The surface this binder covers is a group of helices and neighbouring loops on a DUF309 domain-containing protein from Halobacteriovorax. It combines a patch of aromatic and aliphatic side chains with scattered charges of both signs. The binder is a 92-residue minibinder. All structures here are computer models, and every effect on binding is predicted from them rather than measured.

Target sequence: MSRYLPERSFPSYAFIPGENIHPNKEGGHSFGEDEVISSPLSLENKDYLFAIDLINHGYYWEAHVYLEAIWNAHQREGDSADFCKALIKMCAAGVKFKLSSEQAALGHIERAEELFLKVDDSKIDSGISTNDLIKICDKLKDGIFSKIELQLS

Starting binder sequence: QSLEDFLREFADDDEQDVKLFLEALDDAEEQVRHIKNEDEFERLVRRFIDELFFLFGDDDDDDDDDDEEYEYYYNQFYRHFRDDFEEYIRRQ

Predicted structure:
Amino acid sequence: MSRYLPERSFPSYAFIPGENIHPNKEGGHSFGEDEVISSPLSLENKDYLFAIDLINHGYYWEAHVYLEAIWNAHQREGDSADFCKALIKMCAAGVKFKLSSEQAALGHIERAEELFLKVDDSKIDSGISTNDLIKICDKLKDGIFSKIELQLS
Amino acid sequence: QSLEDFLREFADDDEQDVKLFLEALDDAEEQVRHIKNEDEFERLVRRFIDELFFLFGDDDDDDDDDDEEYEYYYNQFYRHFRDDFEEYIRRQ
Repeated sequence: MSRYLPERSFPSYAFIPGENIHPNKEGGHSFGEDEVISSPLSLENKDYLFAIDLINHGYYWEAHVYLEAIWNAHQREGDSADFCKALIKMCAAGVKFKLSSEQAALGHIERAEELFLKVDDSKIDSGISTNDLIKICDKLKDGIFSKIELQLS
Repeated sequence: QSLEDFLREFADDDEQDVKLFLEALDDAEEQVRHIKNEDEFERLVRRFIDELFFLFGDDDDDDDDDDEEYEYYYNQFYRHFRDDFEEYIRRQ
């Protein structure tokens, strides 16, 4: 899979709750790191591009950290914030899928789809339409939950 | 009461979710021992609550109830972790 921000290294492992060490504990890949603080959502935001790369490579927990920082940059309100929240729900689904919690994963995908339906993407600089994201959500709900693949344009 | 409230609402007798919640709680309690000041303590509590809502948050509610529920659990877990943090500060 190609990367949108290839100069930024991935964490040494993808966190799976209950299976490997929590990233913020001693020995985890983010131990001692400061809180991630980011900028509003845009294709110029390197944290956003990195979050997409993380999602596309199965680093779902790690991606949500950056998406939460962007969500907070919008004070959790508005179309861009709802777009970030929807992506965070897709990340939660990815984690639940890796835990074999299919019902919880599908519930998160349904919530993500509901949020994308409410977003006016003509006002956000995300590089992928909510219609395309809704189609991805529909495919994931069809029970062939292999991985989440997002393509920016 | 806060732990029982959270488990009842979000884990709903699911053995895997209870185990994951208790592991997250243990992880956060250990992290308290590495924080340096009050600001870091408050960030730890917020990070823990954000992670719980990420992993276990209710998907059928999309309005202002989220803010009230978030504040409720933030305050409950703030008090929960406060004892460990005060014990750590006493040792310094």

In the starting model, binder helix 3 sets Phe54 among target Trp61, His64, Ile88, Cys91, Ala92 and Val95, while binder Glu51 hydrogen-bonds to target His22 and Trp61. Helix 2 runs past target Pro17 and Lys25, and an acidic binder loop reaches target Lys89, His108 and Arg111. This design is the first lead, and each candidate carries substitutions made in the current lead.

In the Asp17Gln + Phe54Trp candidate, binding is predicted to be weaker than in the current lead. On helix 2, Gln17 trades a salt bridge with target Lys96 for a hydrogen bond. Trp54 meets the same target residues as phenylalanine and adds a hydrogen bond to the backbone of target Ile88, while binder Asp66 loses its salt bridge to target Lys85. Either the lost charge pairs or the bulkier ring could be responsible.

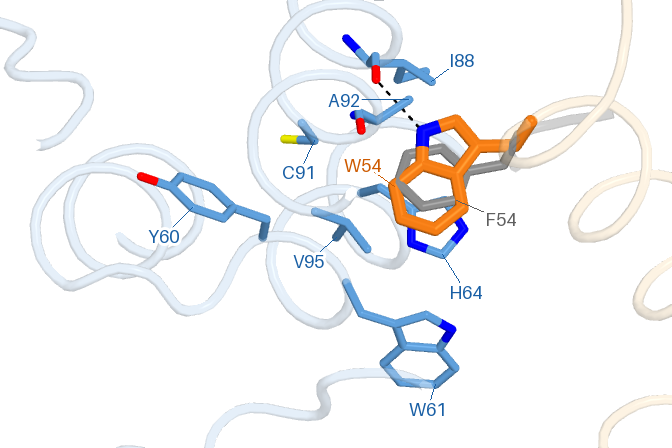
Phe54Trp is shown with the old side chain gray, the new one orange and target residues, including Trp61, His64 and Ile88, blue. Here and below, any dashes link polar atoms that lie close in one sampled model; the text follows the consensus of the predictions, so the two can differ.

Against the target, Glu30Pro + Asp62Glu is predicted to perform worse than the current lead. Pro30 gives up a salt bridge to target Lys25 and, lacking a backbone NH, may disturb helix 2. Further along that helix, Gln16 and Asp17 lose their links to target Leu99, Ser101 and Lys96. Loop position 62 makes no lasting contact with either side chain.

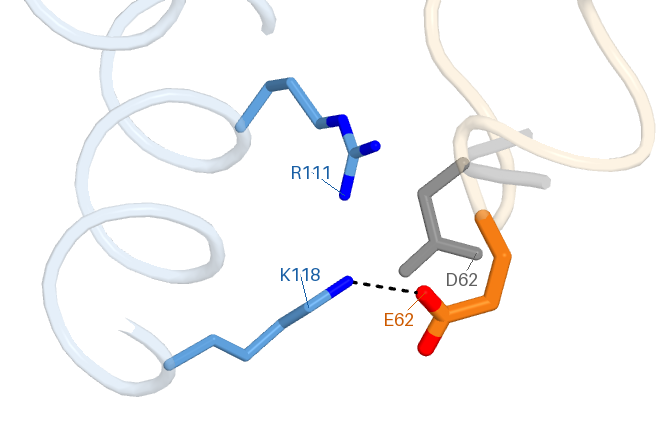
Asp62Glu is shown with target Arg111 and Lys118.

For Leu20Gln + Glu51Leu + Phe54Ser, modelled binding is far weaker than that of the current lead. The original residues rest against target Pro17, hydrogen-bond to target His22 and Trp61, and occupy the hydrophobic patch, respectively. The candidate cannot be placed reliably, so its contacts are unknown. Changing the polarity of all three sites plausibly removes much of what positions the binder.

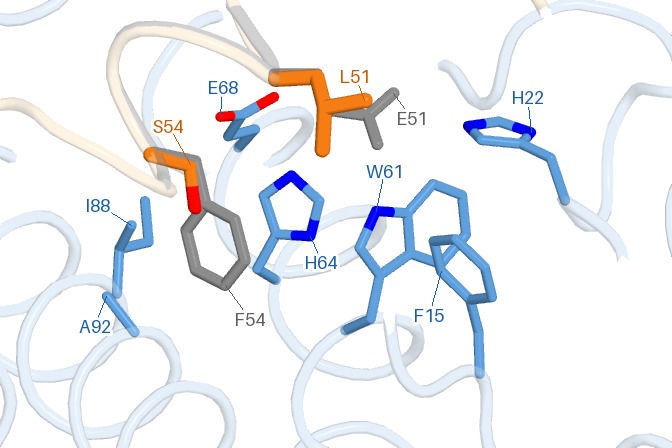
Phe54Ser and Glu51Leu are laid onto the earlier pose, beside target His22, Trp61 and His64.

With Phe54Met + Gly57Glu, the hold on the target is expected to be weaker than in the current lead. Met54 still reaches target His64, Cys91 and Ala92 but loses target Trp61, Ile88 and Val95. In the loop, Glu57 turns a marginal contact with target Lys89 into a salt bridge. That gain apparently cannot make up for the broad coverage of an aromatic ring.

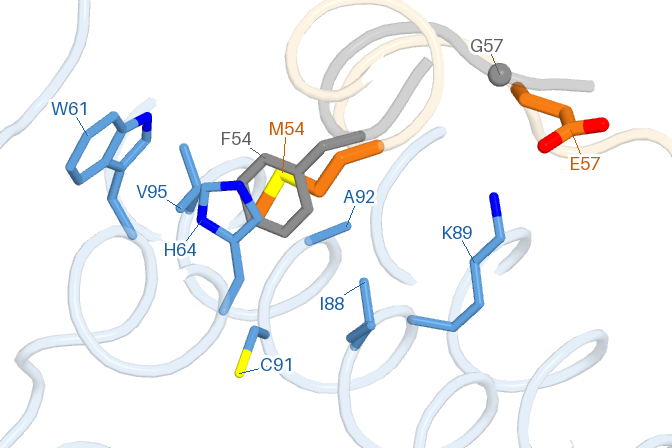
Phe54Met and Gly57Glu appear with target Trp61, His64, Lys89 and Ala92.

Glu51Phe + Phe54Thr + Asp61Glu fares far worse than the current lead in the prediction, and no dependable arrangement of the complex emerges. Phenylalanine cannot supply the side-chain hydrogen bonds of binder Glu51, and threonine offers much less nonpolar surface than Phe54. These helix 3 changes seem likelier causes than the conservative swap at loop Asp61, which only grazes target Arg111 in the lead.

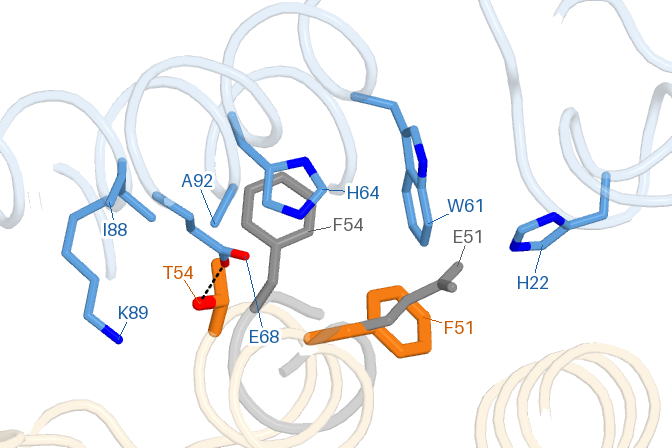
Phe54Thr and Glu51Phe are shown with target His22, Trp61, His64 and Ile88.

The next candidate is Asp27Trp + Gly57Thr, and its computed binding is on par with that of the current lead. On helix 2, Trp27 lies against target His22, Asn24 and Lys25 but forfeits the salt bridge to that lysine. Thr57 makes a backbone hydrogen bond to target Lys89, while binder Asp59 loses its hydrogen bonds to target His108. Gains and losses may cancel, and the lead is unchanged.

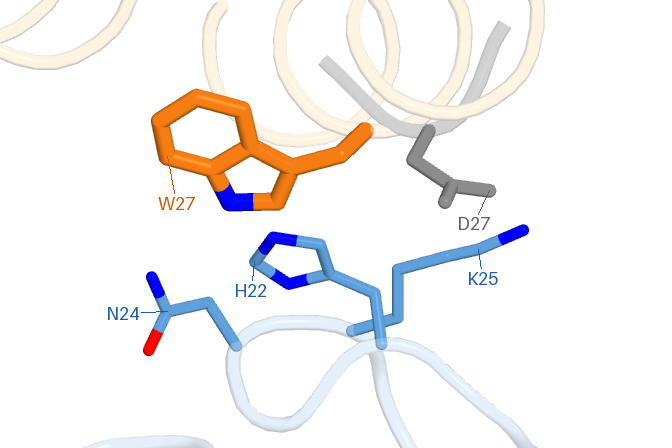
Asp27Trp is shown beside target His22, Asn24 and Lys25.

In Glu30Phe + Phe56Tyr, predicted binding is weaker than in the current lead. Phe30 only brushes target Phe31, and target Lys25 loses its salt bridges to both binder Glu30 and Asp27. Position 56 on helix 3 stays at the fringe of target Lys96 with either ring. The likely cost is charge pairing given up for little new packing.

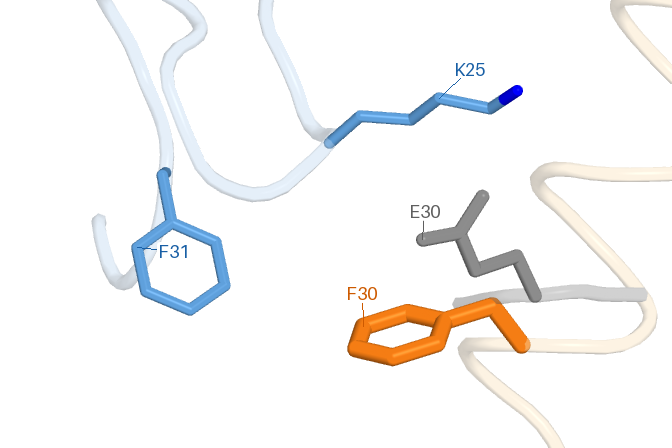
Glu30Phe appears with target Lys25 and Phe31.

Against the target, Asp27Gly + Asp59Gly is predicted to perform better than the current lead. The glycines surrender salt bridges to target Lys25 and Lys89, although Gly59 hydrogen-bonds to target His108 through its backbone. The binder shifts, bringing its Glu23 and Asp26 against target Lys25 and its Glu30 against target Phe31, while its Gln16 and Asp17 lose their polar links. Removing side chains may let it settle more comfortably, though neither substitution is tested alone. Both carry forward in the new lead.

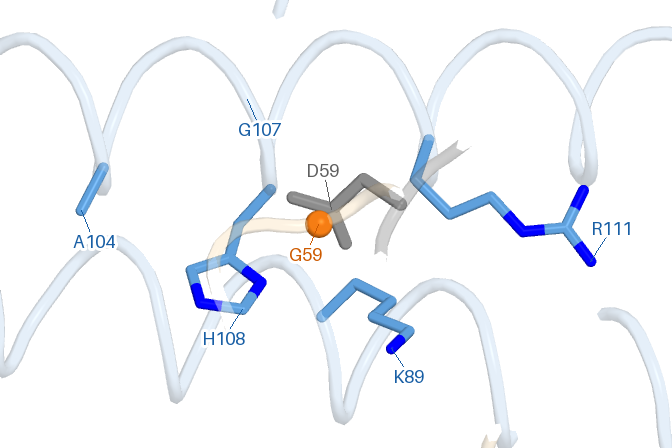
Asp59Gly is shown with target Lys89, His108 and Arg111.

For Arg47Pro + Asp50Glu, modelled binding is far weaker than that of the current lead. Binder Arg47 forms a salt bridge with target Glu35, whereas Pro47 has no steady partner. Glu50 keeps both the attraction to target Arg76 and the unfavourable proximity to target Glu68. Helix 2 also loses its new contacts with target Lys25 and Phe31. Proline may distort helix 3, which carries Glu51 and Phe54.

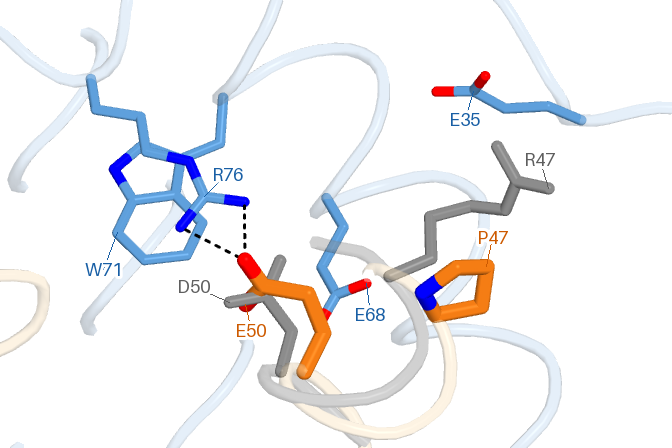
Asp50Glu and Arg47Pro appear with target Glu35, Glu68 and Arg76.

With Gln31Met + Asp50Ser, binding is expected to be weaker than in the current lead. Met31 touches target Asn24 as glutamine does. Ser50 removes the like-charge pairing with target Glu68 but also the salt bridge to target Arg76, and the pose shifts, parting binder Glu23 from target Lys25. The salt bridge may be worth more than relief from the repulsion.

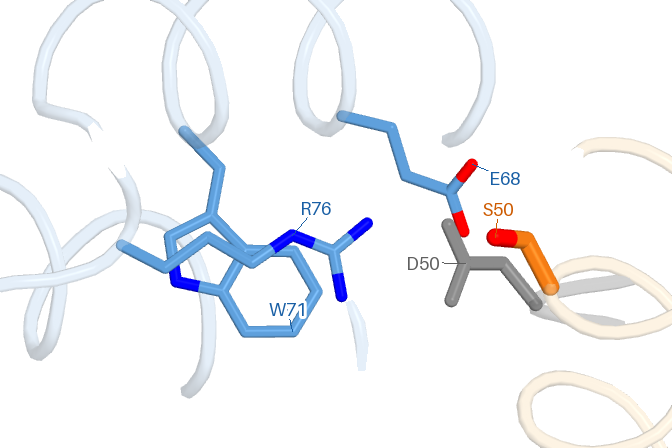
Asp50Ser is shown with target Glu68, Trp71 and Arg76.

Leu20Phe + Glu30Ser + Arg47Ile performs far worse than the current lead in the prediction. In a shifted pose, Phe20 keeps target Pro17 and exchanges target Phe15 for Leu99. Ser30 no longer reaches target Phe31, and Ile47 touches target Glu35 without pairing with its charge. Any of these could contribute, and a new salt bridge from binder Asp26 to target Lys25 does not compensate.

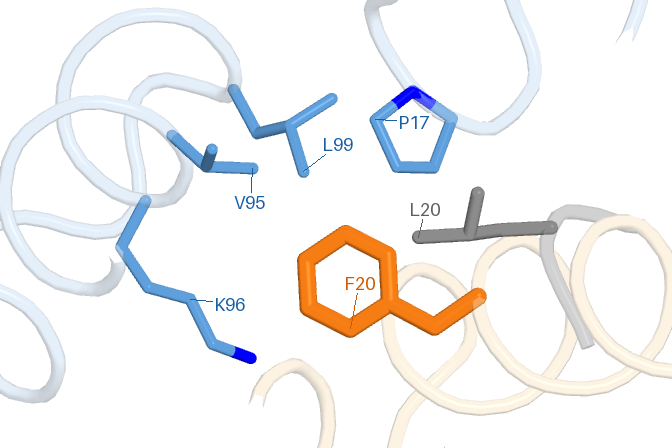
Leu20Phe is shown with target Pro17, Val95, Lys96 and Leu99, with the old binder laid onto the new pose.

The next candidate is Ala24Pro + Glu51Val, whose computed binding is far weaker than that of the current lead. Pro24 makes fuller contact with target His22 than alanine does but may strain helix 2, which loses contacts with target Asn24, Lys25 and Phe31. Val51 remains against target Trp61 but cannot hydrogen-bond to it or to target His22, suggesting that nonpolar contact alone is a poor replacement here.

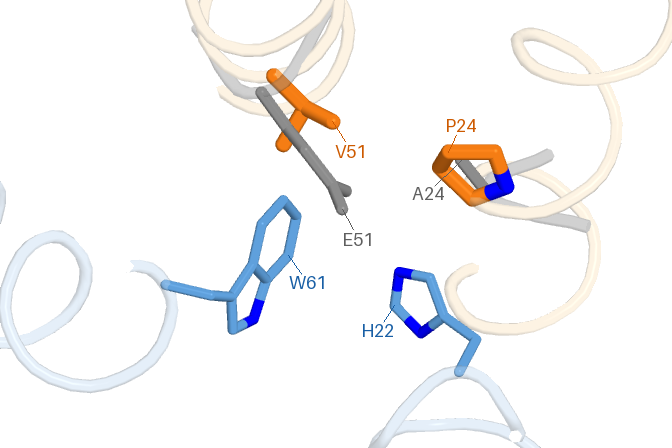
Ala24Pro and Glu51Val appear with target His22 and Trp61.

In Glu23Arg + Gln31His, binding is predicted to be far weaker than in the current lead. Binder Glu23 lies against target Lys25, whereas Arg23 meets target Gly18 instead. His31 preserves the contact with target Asn24, but binder Glu30 leaves target Phe31. Repulsion between the new arginine and the target lysine is a plausible cause.

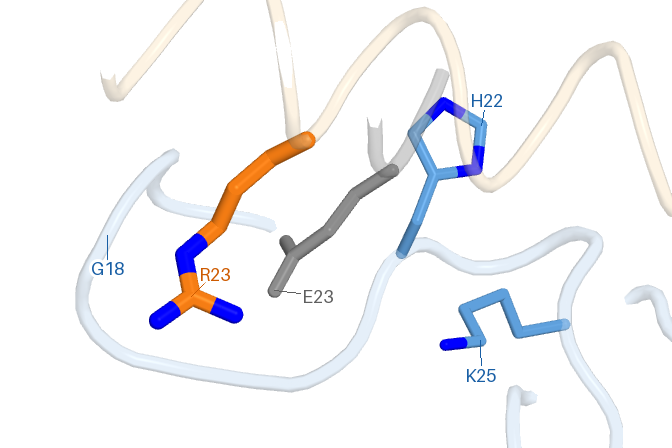
Glu23Arg is shown with target Gly18, His22 and Lys25.

Against the target, Glu23Arg + Glu30Leu is predicted to do far worse than the current lead. Arg23 now only skims target Gly18, Leu30 finds no lasting contact in place of target Phe31, and binder Gln31 loses target Asn24. The recurrence strengthens the case against positive charge at position 23, although the arginine has a companion substitution both times.

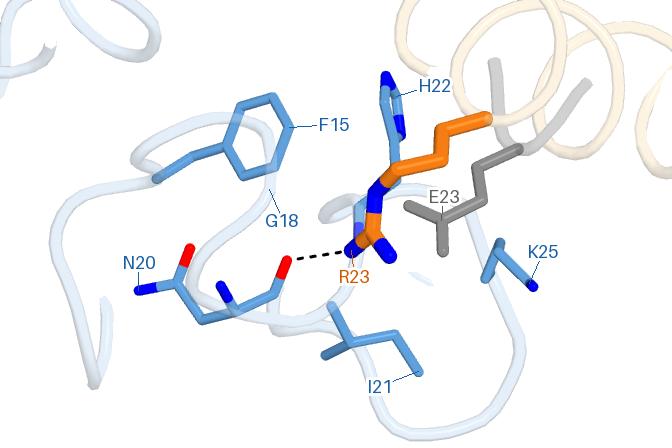
Glu23Arg appears among target Phe15, Gly18, His22 and Lys25.

For Gln31Glu + Gly59Asp, modelled binding is weaker than that of the current lead. Glu31 largely withdraws from target Asn24. The restored Asp59 regains its salt bridge to target Lys89 and contacts with target His108 and Arg111. However, the pose shifts, binder Glu23 leaves target Lys25, and binder Gly57 loses its backbone hydrogen bond to target His108. A well-connected side chain may therefore come at the expense of the fit elsewhere.

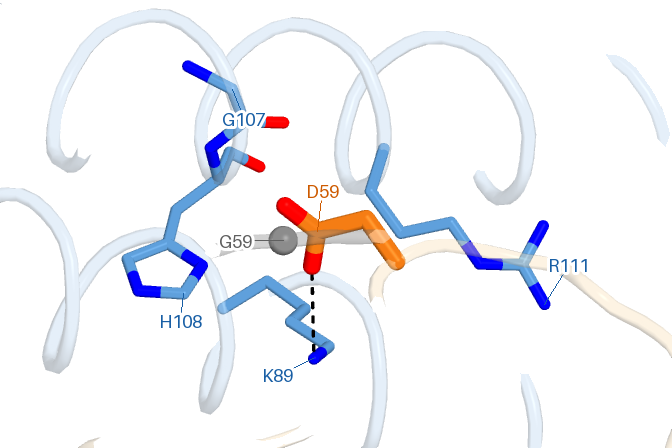
Gly59Asp is shown with target Lys89, Gly107, His108 and Arg111.

With Leu20Ile + Glu23Asp + Asp60Lys, binding is predicted to be stronger than in the current lead. Ile20 keeps target Pro17 but loses target Phe15. The shorter Asp23 forms a salt bridge with target Lys25, as binder Asp26 now does too, while binder Lys19 and Leu55 gain contact with target Gly18 and Pro17. Loop position 60 has no steady partner before or after, so contacts do not explain any effect there. Better pairing around the target lysine may account for the gain, and all three substitutions are kept.

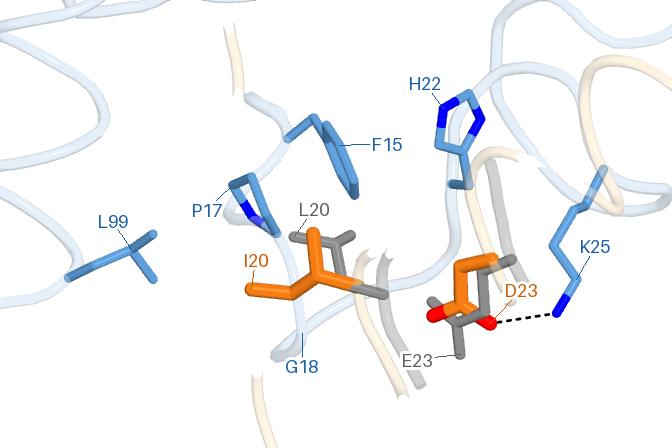
Leu20Ile and Glu23Asp appear with target Phe15, Pro17, Gly18 and Lys25.

The best design overall thus carries Leu20Ile + Glu23Asp + Asp27Gly + Asp59Gly + Asp60Lys. It is predicted to bind far better than the starting design, and its interface is modelled with confidence.

Final binder sequence: QSLEDFLREFADDDEQDVKIFLDALDGAEEQVRHIKNEDEFERLVRRFIDELFFLFGDGKDDDDDDDEEYEYYYNQFYRHFRDDFEEYIRRQ

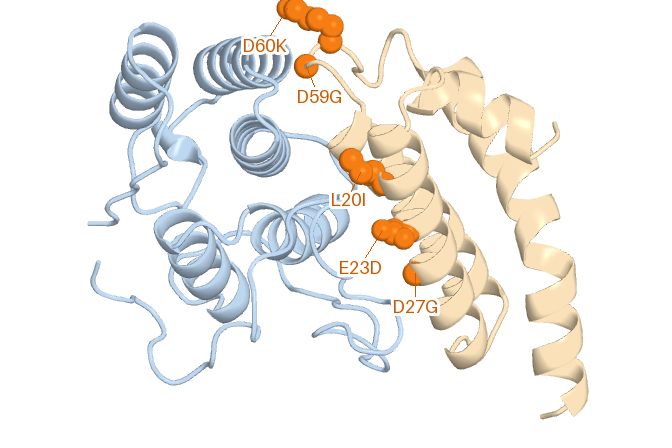
The whole final complex shows the target in pale blue and the binder in pale orange, with side chains that differ from the start as orange spheres.

For this target, the predictions favor a binder anchored by helix 3, with phenylalanine at 54 in the patch around target Trp61, His64 and Ile88, and glutamate at 51 hydrogen-bonding to target His22 and Trp61. Complementary charges flank this anchor: binder Arg43 and Arg47 pair with target Glu35, and binder Asp50 with target Arg76.

On helix 2, they favor a medium-sized aliphatic residue at 20 against target Pro17, aspartates at 23 and 26 around target Lys25, and retention of Glu30 and Gln31 beside target Phe31 and Asn24. Glycines at 27 and 59 are favored as a pair. In the final model, the binder loop meets target His108 through the backbone of Gly57 and target Lys85 through Asp62 and Asp63.

The predictions disfavor prolines in the contacting helices, arginine at 23, nonpolar residues at 51, loss of charge at 47 or 50, and replacement of Phe54, especially by a small polar residue. Because every candidate combines substitutions, these preferences for single positions remain inferences.